Mutating a minibinder against Sm D3

The target was small nuclear ribonucleoprotein Sm D3 from Extremaceae.

Target sequence: MTSTIGIPIKLLNEATGHLVTVEIDSGQTYRGKLIEAEDNMNCQLENINVTQRDGRVTHLDRVYIRGSHVRLFIVPDMLK

Starting binder sequence: SRRAARRYFAGVVRTWNRGQRENIRLLDRLEREVAAAGNSPAAQEAADAEVDRYNVRLQRRLERMLAEGERRFPRAYRRFMQ

Here is the predicted structure of the unmutated complex.
């Protein structure tokens, strides 16, 4: 059973260059700057804090995430 | 106004974020129902169809919201999409 939701490309353009949060199917959460993304949610992030299931945080300079592993792709709320 | 436009497109973002969480809850519920039905191929196919219908509805809703945003706030829409 796949959970893939195609992100509207127009919303993806909004998220590029901004801090996003991506949760993958392992339970890890990646928070970093979205550099590039495809409409299947393959994405490349930069300057990432990775939060493990147990709450430990590690840092990565760059990561490529396959869209098939993405559970949540959170675009930041831009309300000011 | 710019403030109204920002609120509108923030609503689009919140709808996307909420829709993803709802999709996850739907998947979790359907997995339990399929397991209770013995994991039959028919139960799997029915669950997949239900998820597909939900995803189509969410995508259509987002597309309608973006189209309305373009109509109501054309300048802000161009900024939002850049």
């Amino acid at each position: 059973m796949t959970s893939t939701i195609g992100i509207p490309i127009k919303l993806l353009n909004e998220a590029t260059g901004h801090l996003v949060t991506v949760e993958i199917d392992s339970g890890q959460t990646y928070r970093g700057k979205l550099i590039e993304a495809e409409d299947n949610m393959n994405c490349q992030l930069e300057n990432i804090n990775v939060t493990q299931r147990d709450g430990r945080v590690t840092h990565l300079d760059r990561v490529y995430i396959r869209g098939s592993h993405v559970r949540l792709f959170i675009v930041p709320d831009m309300l000011k | 106004s710019r403030r109204a436009a920002r609120r509108y497109f923030a609503g689009v973002v919140r709808t996307w974020n909420r829709g993803q969480r709802e999709n996850i809850r739907l998947l979790d519920r359907l997995e339990r129902e399929v397991a209770a039905a013995g994991n039959s191929p028919a139960a799997q196919e029915a669950a997949d169809a239900e998820v597909d219908r939900y995803n189509v509805r969410l995508q259509r809703r987002l597309e309608r919201m973006l189209a309305e945003g373009e109509r109501r706030f054309p300048r802000a829409y161009r900024r939002f999409m850049q």

All structures and binding effects described here were computed with a model rather than measured.

The first trial made R14M/M81F/Q82V in the starting binder, and the modelled interface was essentially unchanged. Binder R14 gave up its salt bridge to target D77, while F81 kept the methionine's contact with target K10 and also reached E14. Position 82 stayed clear of the target. Losses and gains may have cancelled, and the starting design remained the reference, the best design so far, on which the next trial was built.

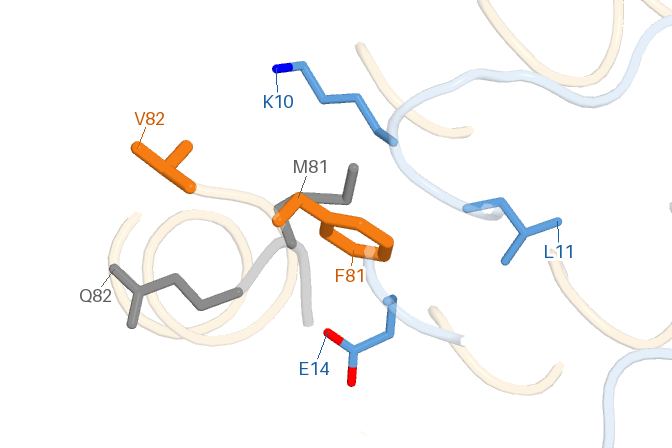
M81F and Q82V near target K10, L11 and E14, with old side chains gray, new ones orange and target residues blue. In every panel, a dashed line is a polar contact in that particular model; the text goes by what most predictions agree on, which may be fewer bonds.

Trial 2 introduced L62V, which was expected to enhance affinity. Both side chains, on the binder's second helix, rested against target P8. Elsewhere, binder Q20 and R21 gained contact with target I74, and binder L27 with target R71, although some packing against target I5 and V75 was lost. The shorter valine may have let the helices settle differently while keeping a nonpolar surface against the proline. This design became the reference.

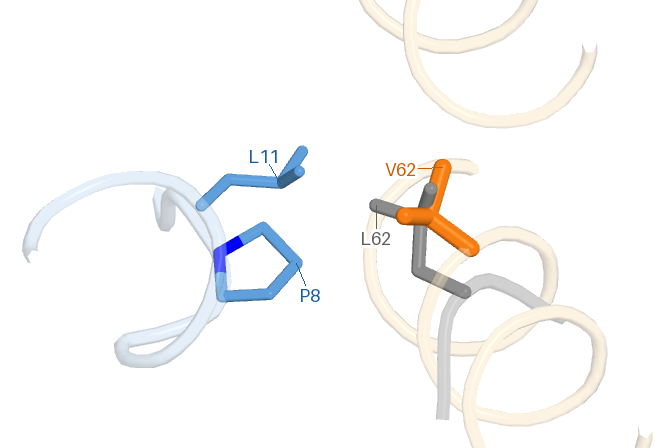
L62V beside target P8 and L11.

With R6E/I24P in trial 3, the modelled interface improved. Binder R6 had only grazed target L79, whereas E6 lay against the oppositely charged target K80. P24 kept the isoleucine's contact with target L72, and neighboring binder N23 gained a hydrogen bond to the backbone of target R71. Proline often bends a helix, which might have helped the first helix fit here, but the two effects could not be separated. Both mutations were carried forward.

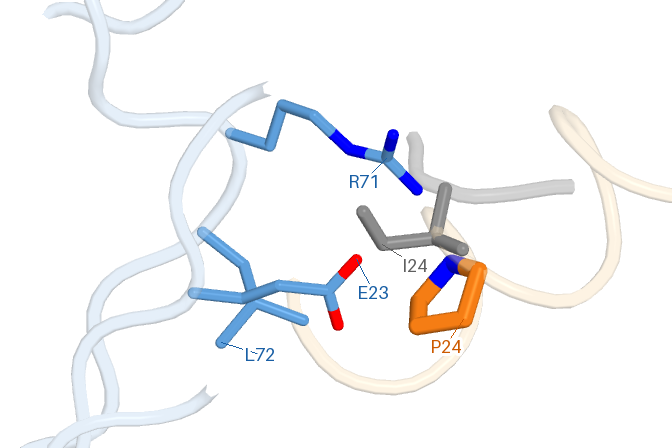
I24P beside target E23, R71 and L72.

Trial 4, E6L/N17D, was expected to hurt badly. The model could no longer place the binder reliably, so only the old contacts offered clues. Binder N17 had touched target I74 and V75 and hydrogen-bonded to D77 and the V75 backbone. Aspartate lacks asparagine's amide donor and would bring a negative charge near target D77. That was a plausible cause, though binder E6 was also replaced. The reference was kept.

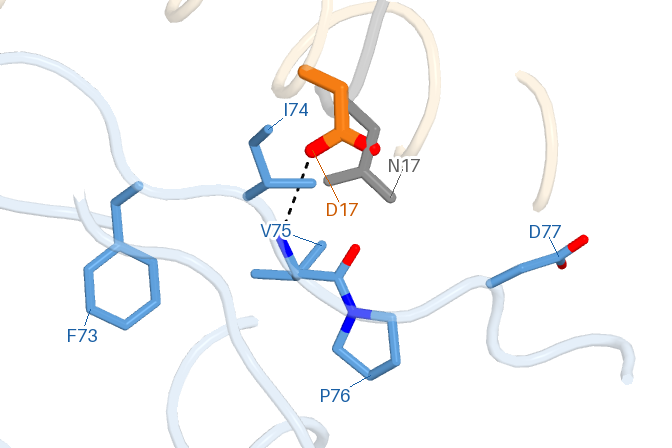
N17D with target residues F73 through D77.

W16F/Q20F/R21Y followed in trial 5, and the modelled interface deteriorated sharply, leaving no trustworthy pose. Binder W16 had nestled among target I5, I7, P8 and L11, Q20 against target L72, and R21 against target I74. Both W16 and Q20 had also hydrogen-bonded to the backbone of target F73, which a phenylalanine side chain cannot do. Losing those bonds probably mattered, but no mutation was isolated, and all were discarded.

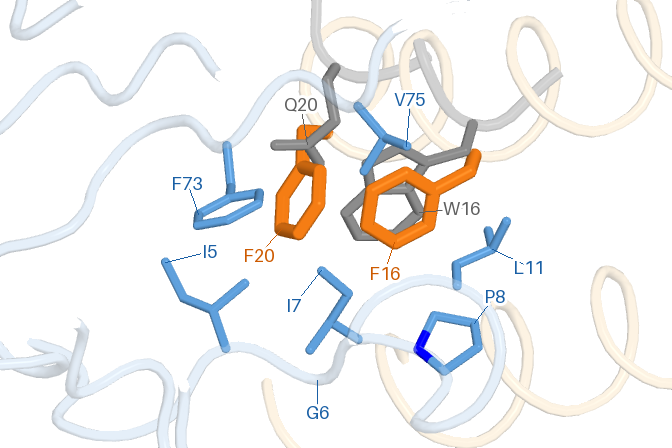
W16F and Q20F among target I5, I7, P8, L11, F73 and V75.

In trial 6, P24L/M81L was expected to reduce affinity. Binder L81 still met target K10, and L24 touched target E23 as well as L72. However, binder Q20 and N23 lost their hydrogen bonds to the target backbone, and a new salt bridge from binder E31 to target R71 apparently did not compensate. Leucine at 24 may have shifted the helix against the target's strands. The reference stood.

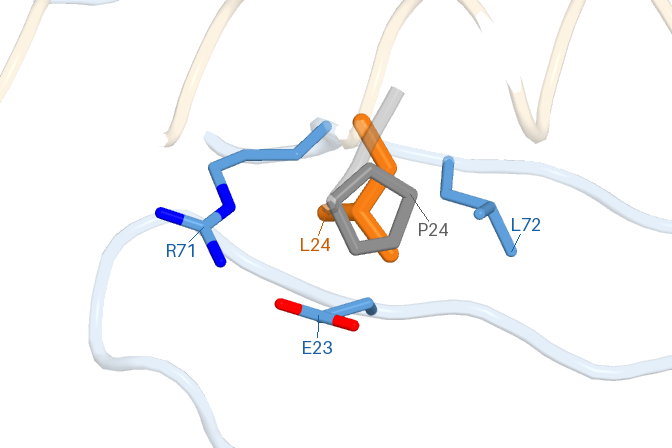
P24L next to target E23, R71 and L72.

Trial 7 tested Q59M alone, and it was expected to help. On the binder's second helix, glutamine had contacted only target G6, whereas methionine extended across G6, I7 and P8. A flexible, nonpolar side chain likely suited this hydrophobic loop better than an amide did. Binder W16 also gained contact with target M41, while some contacts with target K10 were lost. Q59M joined the reference.

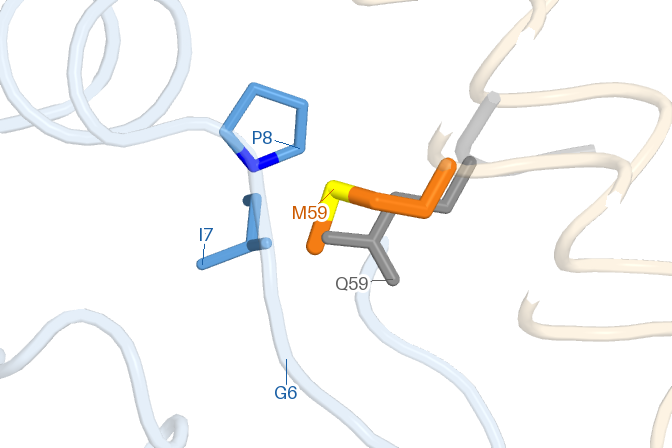
Q59M alongside target G6, I7 and P8.

The mutations in trial 8 were P24M/L30T/D48I, which were expected to reduce affinity greatly. Binder M24 still touched target E23 and L72 but lacked the backbone hydrogen bond that P24 now made to target R71. The salt bridge from binder D28 to that arginine vanished too. Binder I48 picked up target M1 as positions 27 and 30 let go of it. Disruption around target R71 was a possible explanation, and none of the mutations was kept.

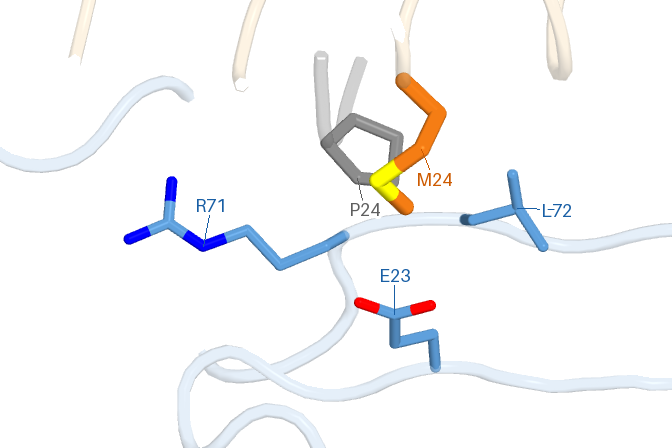
P24M with target E23, R71 and L72.

Trial 9 combined L27R/A47S/M81F, with no appreciable change in predicted affinity. Binder L27 had touched target M1, S3 and R71. Arginine retained only R71, putting like charges together, and binder D28 lost its salt bridge there. Binder S47 dropped a marginal contact with target M1, and F81 stayed against target K10. New packing by binder N17 and Q20 on target V75 and I74 may have offset the losses. The reference did not change.

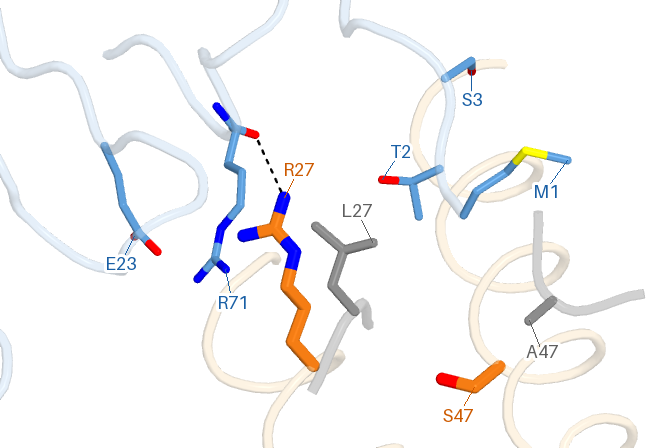
L27R and A47S near target M1, T2, S3, E23 and R71.

Under P24F alone, in trial 10, the modelled interface deteriorated severely. Phenylalanine touched target E23 and L72 as proline had, but the backbone hydrogen bond to target R71 disappeared. Binder W16 also lost target M41, and binder L27 lost target M1 and S3. This isolated mutation suggested that the site favored proline's compact shape or backbone geometry over added hydrophobic bulk, consistent with the leucine and methionine trials. P24 stayed.

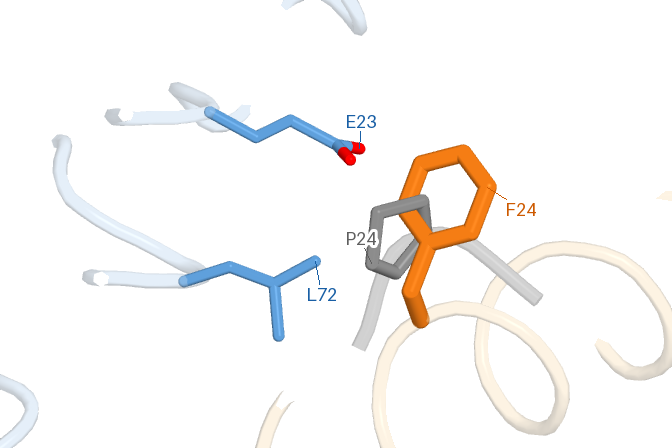
P24F near target E23 and L72, with the old binder laid onto the new pose.

Trial 11 made F80K, which was expected neither to help nor to hurt. On the binder's third helix, phenylalanine had lain against target L11 and E14. Lysine gave up L11 but formed a salt bridge with E14, while binder F9 came into contact with both target residues. The exchange seemed roughly even, and the reference was retained.

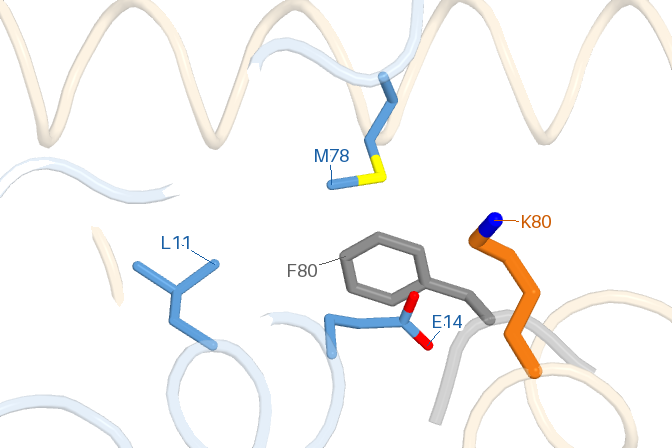
F80K near target L11, E14 and M78.

Trial 12 brought together E6R/V13A/F80K, and the modelled interface improved. Binder E6 no longer had a lasting contact in the reference, and the restored arginine only brushed target L79. Binder V13 had loosely skirted target L11 and V75 through M78, whereas A13 sat against D77, perhaps because its small size allowed a closer approach. Binder W16 gained target V75, and binder K80 touched target E14 without a salt bridge. Since F80K alone had been neutral, the gain probably required one or both of the other mutations. All three entered the reference.

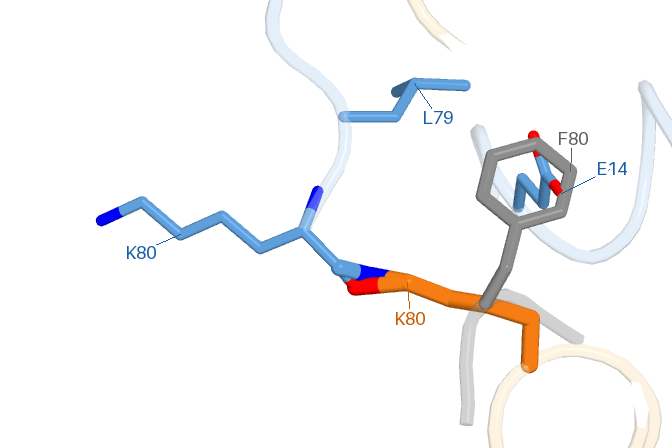
F80K near target E14, L79 and K80, with the old binder laid onto the new pose.

Y8A, in trial 13, left predicted affinity about where it was. Neither tyrosine nor alanine at this first-helix position engaged the target consistently, which fitted the lack of effect despite some shifted contacts elsewhere. The mutation was not adopted.

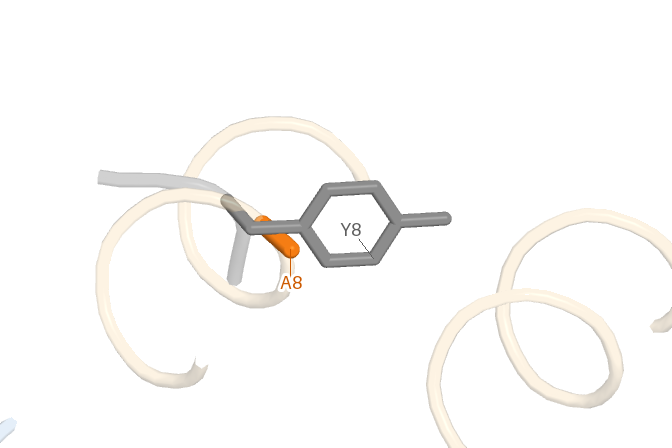
Y8A, with no target residue close enough to be drawn.

Trial 14 tried N23W, which was expected to hurt substantially. Both side chains only skimmed target R71, so their own contacts did not explain the result. Next door, however, binder P24 lost its packing and backbone hydrogen bond with that arginine. The bulky indole may have disturbed this stretch of helix, and N23 was kept.

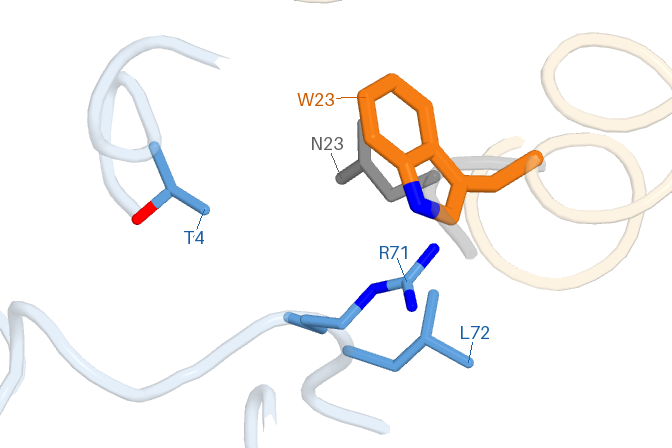
N23W near target T4, R71 and L72.

For T15E/E31K in trial 15, the modelled interface held roughly steady. Binder position 15 stayed out of contact. Binder E31 had just reached target M1, and lysine instead placed a positive charge near target R71. Any repulsion seemed mild, or was balanced by binder N23 bonding to the target R71 backbone and binder M59 reaching target I5. The reference remained.

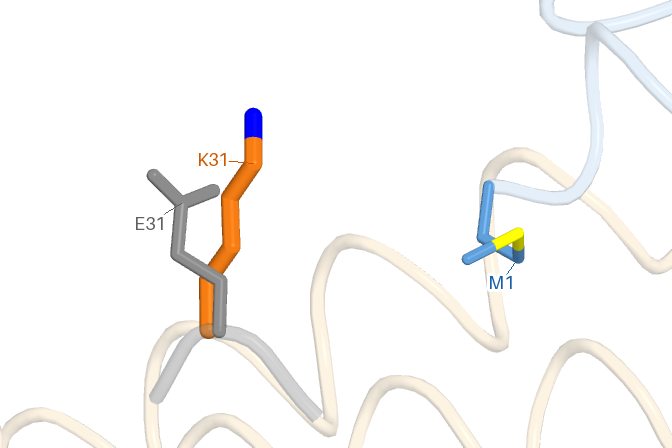
E31K near target M1.

In trial 16, N17I/M59I was expected to reduce affinity drastically, and the model found no dependable placement for the binder. Isoleucine at 17 could not reproduce the side-chain hydrogen bonding of asparagine, which had bonded to the target V75 backbone. At 59, a shorter, branched side chain might not span target G6, I7 and P8 as methionine had. Either could have been responsible, and both were dropped.

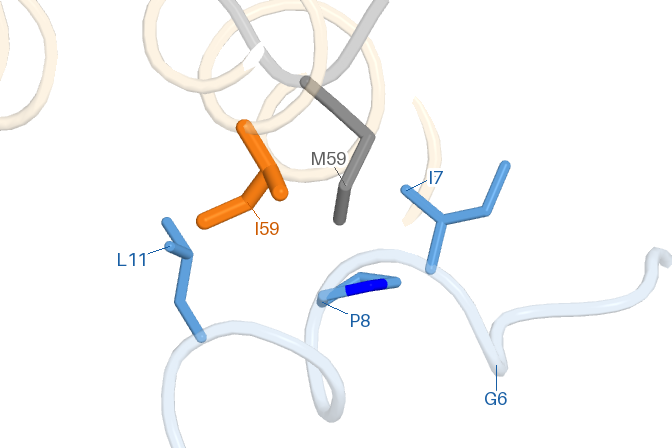
M59I beside target G6, I7, P8 and L11.

Trial 17 made R21W/P24H/L30P, and the modelled interface deteriorated markedly. Binder W21 added target L72 to its contact with I74, and H24 hydrogen-bonded to target E23. Yet position 24 lost its hold on target R71, as did binder D28, and binder Q20 left target L72. P30 gave up a faint contact with target M1 and may have distorted the first helix. The result fitted the other replacements of P24 without isolating a cause, and the reference was kept.

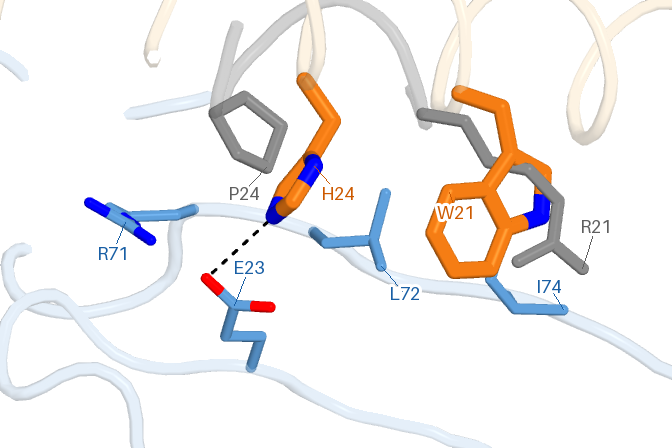
P24H and R21W near target E23, R71, L72 and I74.

The best design overall came from trial 12 and carried V13A/I24P/Q59M/L62V/F80K, with position 6 back to its original arginine. Its interface was confidently modelled, and it was expected to bind far better than the starting design.

Final binder sequence: SRRAARRYFAGVARTWNRGQRENPRLLDRLEREVAAAGNSPAAQEAADAEVDRYNVRLMRRVERMLAEGERRFPRAYRRKMQ

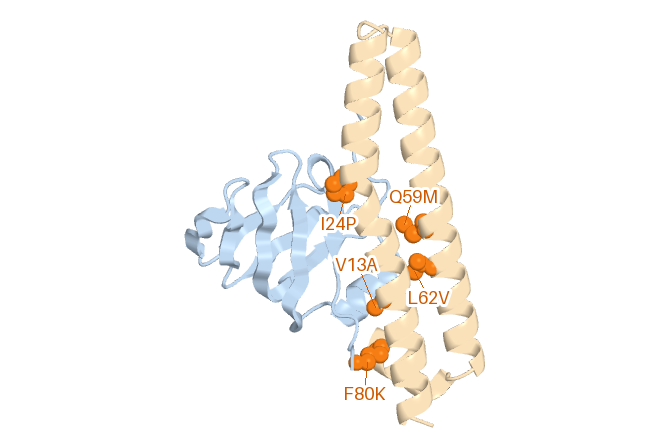
The final complex, with the target pale blue, the binder pale orange and side chains differing from the start shown as orange spheres.

For this target, the predictions favored a first helix that combined nonpolar packing with hydrogen bonds to the target backbone. Binder W16 lay among target I7, P8, L11, M41 and V75, and both it and Q20 bonded to the target F73 backbone, while binder N17 bonded to that of V75. These positions appeared to need an indole and two amides, although each was changed only alongside other mutations. Near target R71 and L72, the preferred arrangement was proline at binder 24 with asparagine at 23, accompanied by a salt bridge from binder D28.

On the second helix, the predictions favored flexible methionine at 59 and compact valine at 62 against the target loop around P8. Binder Y77 and M81 met target K10, position 80 accepted phenylalanine or lysine beside target E14, and alanine at 13 belonged to a favorable combination. Binder positions 8, 15 and 82 appeared tolerant. The changes to avoid were larger residues in place of binder P24, tryptophan at 23, and the loss of side-chain hydrogen-bond donors at 16, 17 and 20.